# Designing a nanobody against a BPSL0067 family protein

The target is a BPSL0067 family protein from Oxalobacteraceae.

Target sequence: MEYRYHGDMNQLQGHDPVGTGECVALVQAYAKAPRTVYWRPGKHVIDTSYIAPGTAIATFSSPAASFQPTHGNHAALFMYAGPKDPISHQAKYIVVMDQWKGRRVRSRRIDYYSPEAAKAKRILDSDNAAAFYVIR

The site lies mostly on strands, with contributions from helix and loops, and mixes nonpolar surface with an arginine-rich stretch. The binder is a nanobody of 114 residues that meets it with the loops CDR1, CDR2 and CDR3.

Starting nanobody: QVQLVESGGGLVQAEGSLRLSCLVSGDDIERYELGWYRQAPGKQREFVARILDERYITYADSVRGRFTISKDNSKKTLYLQMGSLQPEDTAVYYCRLDYRRDYWGQGTQVTVSS

Backbone model:
Amino acid sequence: MEYRYHGDMNQLQGHDPVGTGECVALVQAYAKAPRTVYWRPGKHVIDTSYIAPGTAIATFSSPAASFQPTHGNHAALFMYAGPKDPISHQAKYIVVMDQWKGRRVRSRRIDYYSPEAAKAKRILDSDNAAAFYVIR
Amino acid sequence: QVQLVESGGGLVQAEGSLRLSCLVSGDDIERYELGWYRQAPGKQREFVARILDERYITYADSVRGRFTISKDNSKKTLYLQMGSLQPEDTAVYYCRLDYRRDYWGQGTQVTVSS
């Protein structure tokens, strides 16, 4: 089962933070995602040809493939993907609607980084399109 | 260490046009929302337009169809093309970057005479 916000994404932009103000609260409030203990990784976002706008996505910790807020994971609502790389067929970036503690709900672009580039540039999973999966 | 510098304001007759620019120093013009806000004397600052990229652009109802927001990532510059200007468009115009926190420019005055 996937979780999706079916409303107008433009109505979320600039909205006051919901719930605790953490990233998880946004997807729980709008996409009706369950408690994080029940979250499992679904489709890999950058490899998927179509993901409906408003679909809840998250990063997951290895090796347990679980969502653990204390492990620097992130959750967001998917908006759209950028162009596919012609060789890998992976999206070069994604655009999401998210919230972080202390900030209003907003859109942002998250670029793809290879494992090597992410390590070299110290890119967190929350800032790497490659780290996101649909929540199931 | 982000700085925003607006330019292009001035005095223009009603029905005239102006183009505002906002130079963004620092990183990440591509990843975060940029926008224009305005404040008329005695009023609260109000939203005018915002852009993340060509696929996500939003306008206030009062300017839709008359104003066009755009940006040039290579020049790190946000633009506002303002057409069919009316006296009620008179305000200080601010550009905004929604980064890790809000960044605002110092503003540029637009005055539309009747």

Numbering is sequential along each chain and follows no antibody scheme. Target residues are always labelled as such; all others belong to the nanobody. At the start, CDR1 lies along target R106 to D111, CDR2 covers target N10, Q13, M79, Y80 and V95, and CDR3 meets target R103 and R106.

Each step makes replacements in the template, the best design so far. All structures and outcomes are computed, and none is measured in an experiment.

## Step 1: Y99L

With Y99L in CDR3, predicted binding is greatly reduced. The backbone of Y99 hydrogen-bonds to target R103 and R106, whereas the leucine variant cannot be placed reliably. Leucine offers the same backbone groups, so these contacts do not explain the loss.

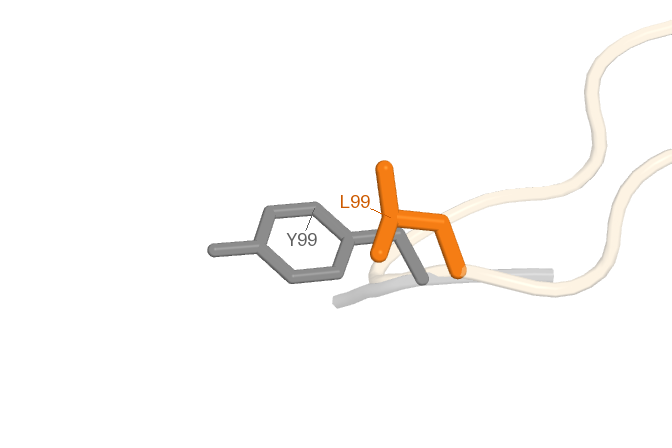
Y99L, with no target residue near enough to draw; close-ups show the old side chain in gray, the new one in orange and target residues in blue. Dashes in these pictures mark polar contacts in a single prediction; a bond that most other predictions lack is treated as absent in the text.

## Step 2: D53T

The CDR2 variant D53T is expected to be a much weaker binder. D53 rests against target Y80 and hydrogen-bonds to it, while threonine yields no dependable complex. Its neutral, branched side chain may be a poor substitute for the carboxylate.

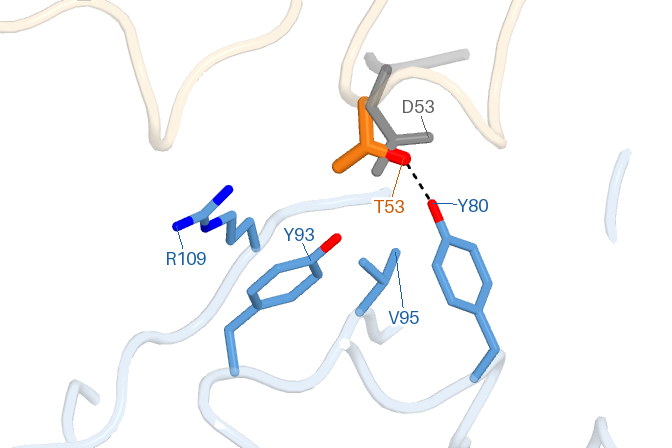
D53T with target Y80, Y93, V95 and R109.

## Step 3: R31N

R31N, in CDR1, is far inferior by the score. R31 forms a main-chain hydrogen bond with the backbone of target R109 and a salt bridge with target D111. Neutral asparagine cannot keep that bridge, which may be why the variant's placement is uncertain.

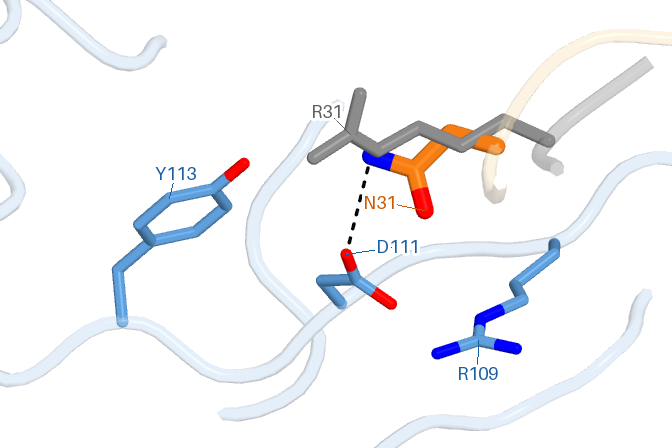
R31N with target R109, D111 and Y113.

## Step 4: Y56F

Y56F, in CDR2, is predicted to strengthen binding greatly, and the variant becomes the template. Tyrosine hydrogen-bonds to target N10 and lies against target Q13, M79 and S107. Phenylalanine gives up the bond but keeps the packing and extends it to target N10 and M97. Without a hydroxyl to accommodate, the ring probably settles better against the nonpolar methionines.

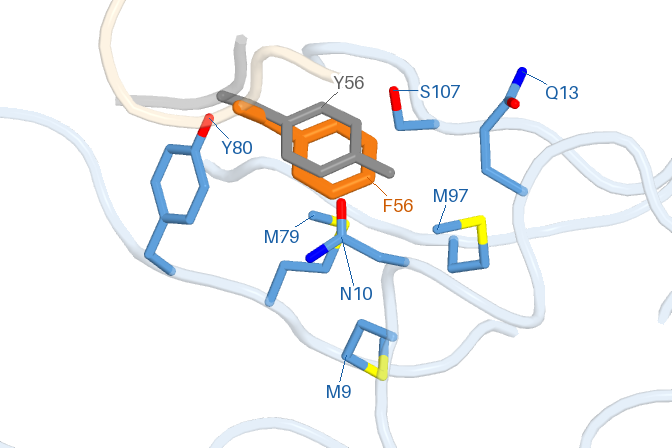
Y56F among target M9, N10, Q13, M79, M97 and S107.

## Step 5: E33L

Predicted binding is sharply reduced by E33L in CDR1. Glutamate hydrogen-bonds to target Q13 and to both the side chain and backbone of target S107; leucine merely leans on target Q13. The salt bridge from E30 to target R109 also disappears, as do the contacts of Y32 with target R108 and F56 with target M97. The polar bonds of E33 therefore seem to position the wider interface.

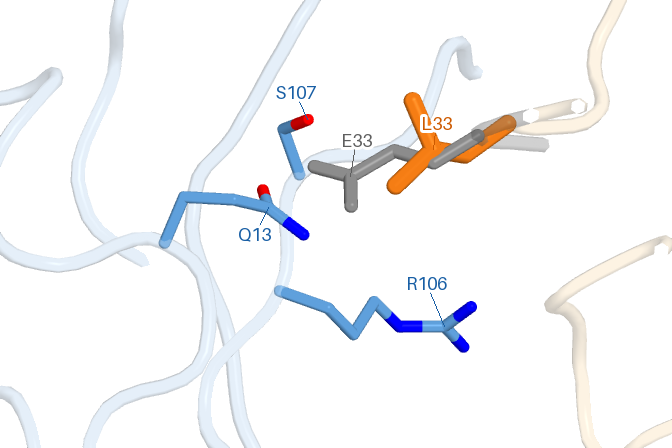
E33L with target Q13, R106 and S107.

## Step 6: D53Y

The replacement D53Y is predicted to weaken binding severely. Aspartate's hydrogen bond and packing with target Y80 give way to an uncertain arrangement. Aromatic rings can stack, but tyrosine may be too bulky here, and it lacks the charge.

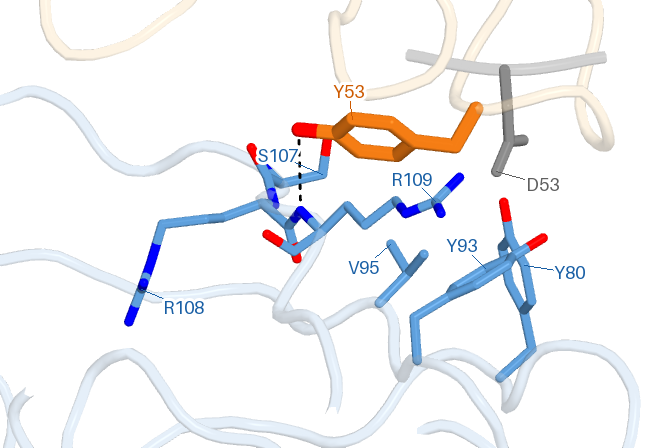
D53Y near target Y80, Y93, V95 and S107 to R109.

## Step 7: D53E

D53E gives a design far inferior by the score. Glutamate retains the carboxylate that aspartate presents to target Y80, yet no reliable complex emerges. Since it is just one methylene longer, reach appears to matter, and charge alone is not enough.

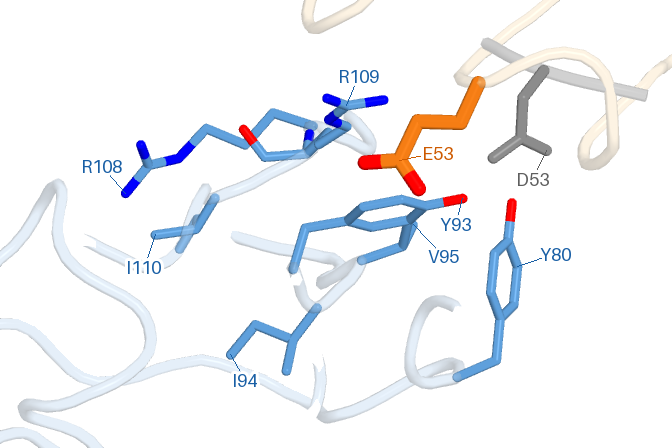
D53E laid onto the template's pose, near target Y80, Y93, V95 and R109.

## Step 8: R50Y and D98Q

Together, R50Y in CDR2 and D98Q in CDR3 leave predicted binding greatly reduced. In the template, R50 touches target Q13, and D98 forms salt bridges with target R103 and R106. The variant has no trustworthy placement. Losing the acid is a plausible cause, but this step cannot separate the replacements.

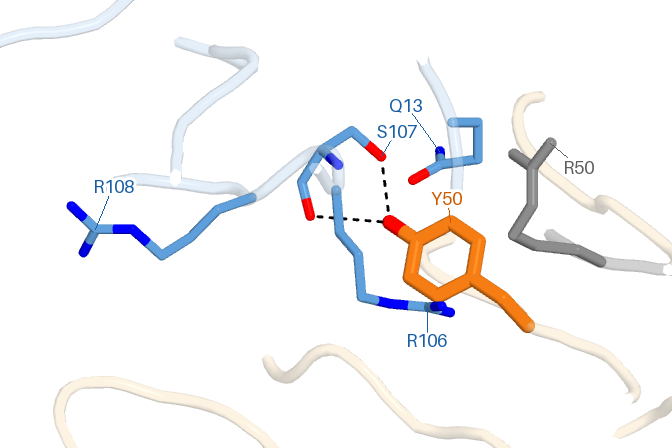
R50Y with target Q13, R106, S107 and R108.

## Step 9: L52I

A nanobody with L52I in CDR2 is expected to be a far weaker binder. Leucine fits against target V95, S107 and R108, while the isoleucine variant finds no convincing fit. These side chains are equal in size, so moving the branch closer to the backbone probably spoils the shape match.

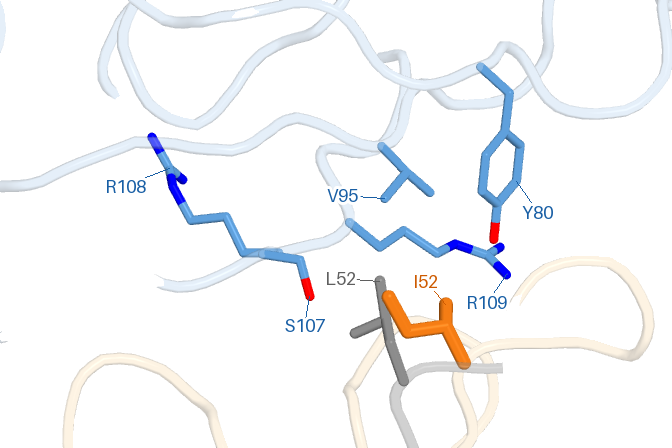
L52I with target Y80, V95 and S107 to R109.

## Step 10: T58K and Y99S

With T58K in CDR2 and Y99S in CDR3, predicted binding is improved, and both enter the template. T58 hydrogen-bonds to target N10, and K58 bonds to that residue's backbone. S99 keeps tyrosine's backbone hydrogen bond to target R103, so that contact needs no ring.

Elsewhere, hydrogen bonds appear from R31 to target Y113 and from R50 to target N10, and F56 reaches target M9, although R31 loses its packing against target R109 and D111. The gain may reflect a small resettling of the interface, and neither replacement can take sole credit.

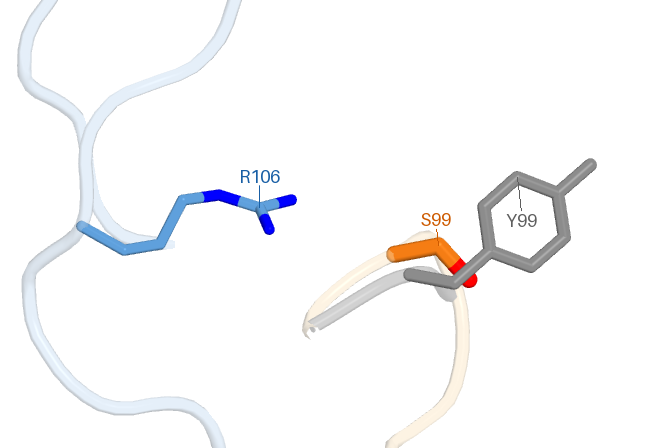
Y99S beside target R106.

## Step 11: Y32W

The CDR1 replacement Y32W is superior by the score and is carried forward. Tyrosine lies against target R106 and R108; tryptophan keeps these contacts and adds target W100. Broad aromatic faces suit both arginines and other rings, which likely accounts for the gain. Nearby, R31 regains its packing but loses its bond to target Y113, and E30 comes close to the like-charged target D111.

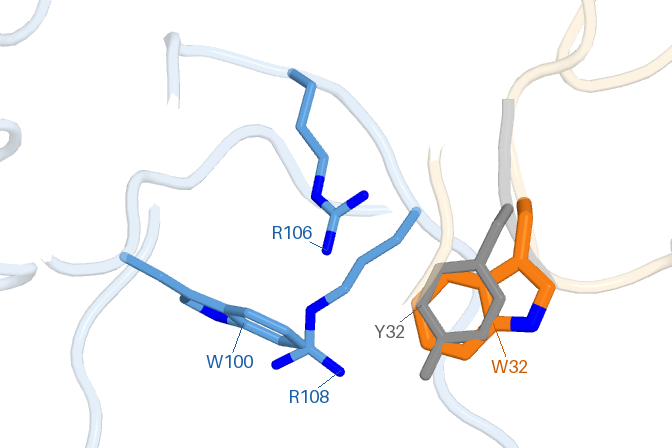
Y32W with target W100, R106 and R108.

## Step 12: D98Q

On its own, D98Q is predicted to weaken binding. Aspartate's salt bridges to target R103 and R106 and its backbone bond to the latter are exchanged for simple packing against target R106. E33 also loses its bonds to target S107, while R96 and R100 end up near target arginines. The acid appears to offset positive charge on both sides of the interface.

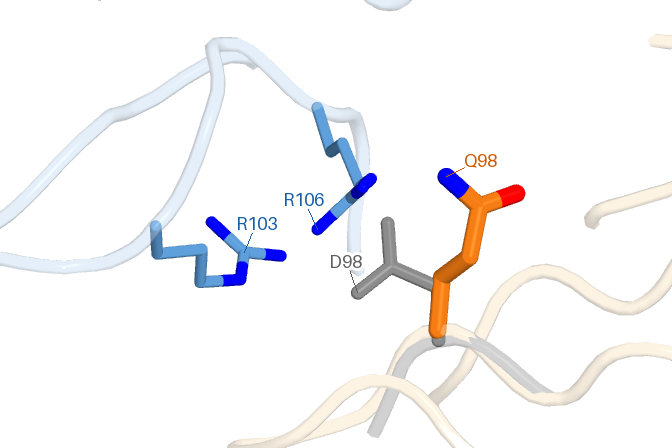
D98Q with target R103 and R106.

## Step 13: R31D and D98E

The variant combining R31D and D98E is expected to be a much weaker binder. Its position on the target is unresolved. R31D puts an acid where arginine paired with the acidic target D111, and D98E lengthens the side chain that bridges target R103 and R106. Repulsion, altered reach or both could be responsible.

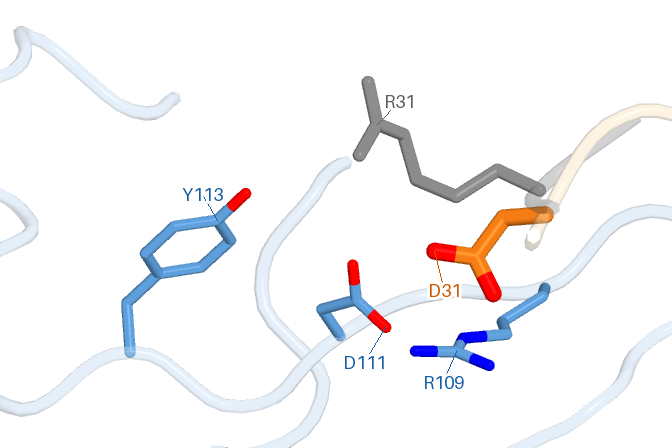
R31D laid onto the template's pose, with target R109, D111 and Y113.

## Step 14: W32Y and I57T

Pairing W32Y with the CDR2 replacement I57T is far inferior by the score. The smaller ring keeps target R108 but loses target W100 and R106, while residue 57 only grazes target N10 in either form. Undoing step 11 probably explains part of this large drop; any share due to I57T is not evident from its contacts.

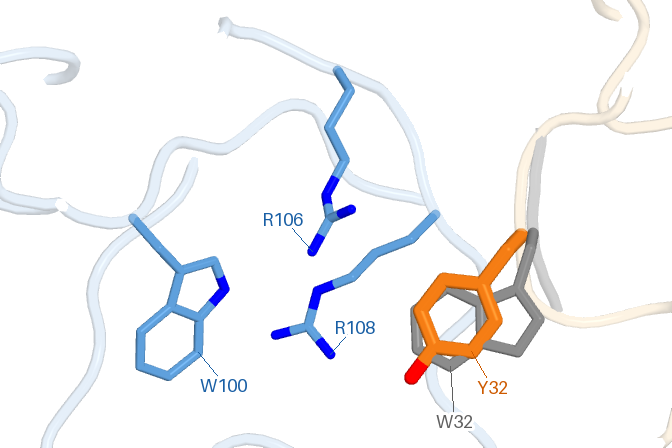
W32Y with target W100, R106 and R108.

## Step 15: R101Q

After R101Q in CDR3, predicted binding is essentially unchanged, and the template keeps arginine. Both side chains make only marginal contact with target R103, suggesting that this position contributes little.

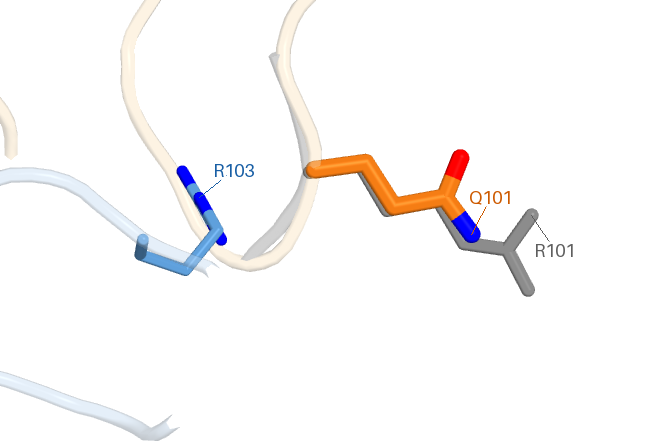
R101Q beside target R103.

## Step 16: D53R

D53R is predicted to weaken binding greatly. A long, positive side chain replaces the short acid bonded to target Y80, and the complex becomes uncertain. With threonine, tyrosine and glutamate also disfavored, this position seems to need aspartate's particular combination of size and chemistry.

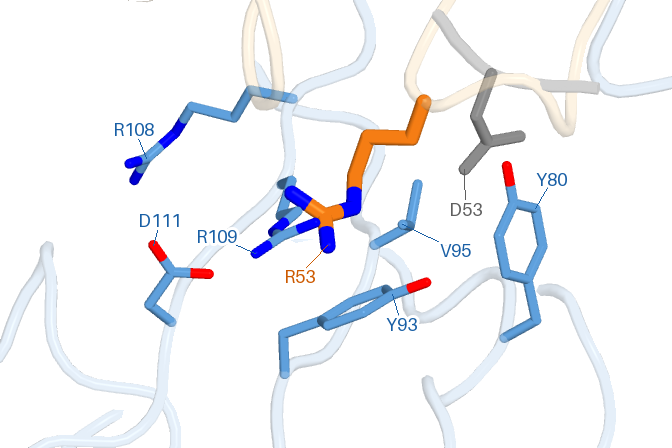
D53R laid onto the template's pose, near target Y80, Y93, R108, R109 and D111.

## Step 17: L52D and F56Q

Predicted binding is strongly reduced when L52D accompanies F56Q. In the template, L52 contacts target V95 and R108, and F56 covers the patch around target M9, M79 and M97. The variant cannot be positioned with confidence. Polar groups are costly to bury against nonpolar surface, a likely explanation, though each replacement's share is unknown.

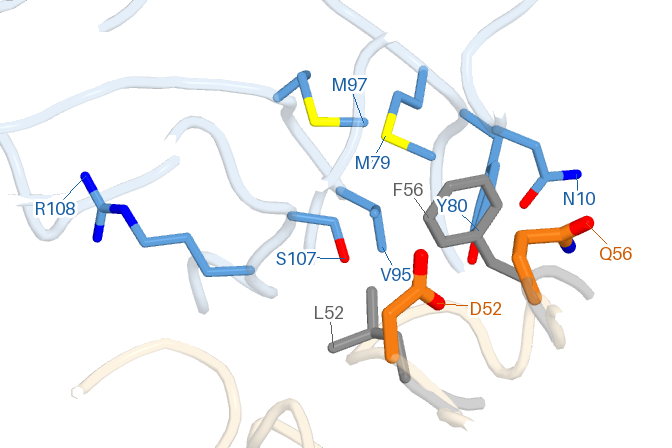
F56Q and L52D laid onto the template's pose, with target N10, M79, V95, M97 and R108.

## Step 18: R100N

The CDR3 variant R100N is expected to be a weaker binder. R100 lies against target W100, forms a salt bridge with target D127 and bonds through its backbone to target R103. Asparagine scarcely reaches target W100 and R103, and E33 loses its hold on target S107. Arginine's length and charge both seem useful here.

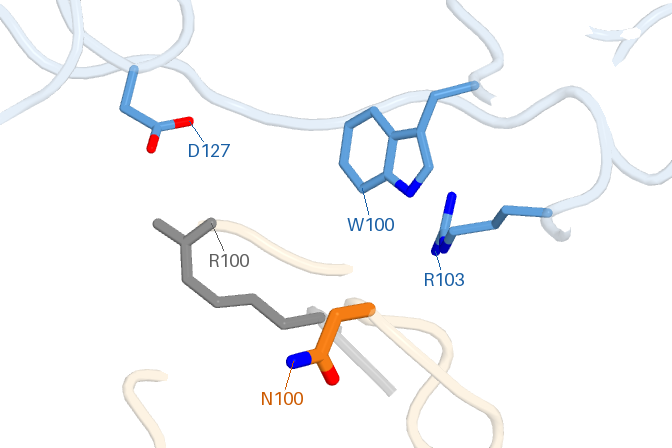
R100N with target W100, R103 and D127.

## The resulting design: Y32W, Y56F, T58K and Y99S

The best design is the template established in step 11. It is far superior to the starting nanobody by the score, and its interface is predicted with confidence.

Final nanobody: QVQLVESGGGLVQAEGSLRLSCLVSGDDIERWELGWYRQAPGKQREFVARILDERFIKYADSVRGRFTISKDNSKKTLYLQMGSLQPEDTAVYYCRLDSRRDYWGQGTQVTVSS

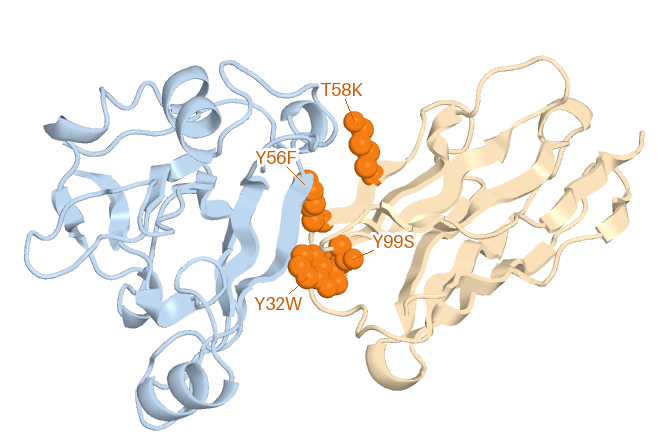
The final complex, with the target in pale blue, the nanobody in pale orange and the side chains changed by Y32W, Y56F, T58K and Y99S as orange spheres.

## What this target wants from a binder

The predictions favor closely fitted hydrophobic side chains: phenylalanine at 56 against the target's methionines, tryptophan at 32 against target W100, R106 and R108, and leucine at 52 against target V95.

Around these, they favor specific polar partners: E33 for target Q13 and S107, D53 for target Y80, D98 for target R103 and R106, R31 for target D111, and R100 for target D127. K58 and S99 are supported as a pair, and position 101 accepts arginine or glutamine.

They argue against neutralizing these salt bridges, putting leucine at 33 or 99, or making 52 and 56 polar together. Even conservative replacements call for care, since D53E and L52I preserve chemical character yet are predicted to weaken binding greatly.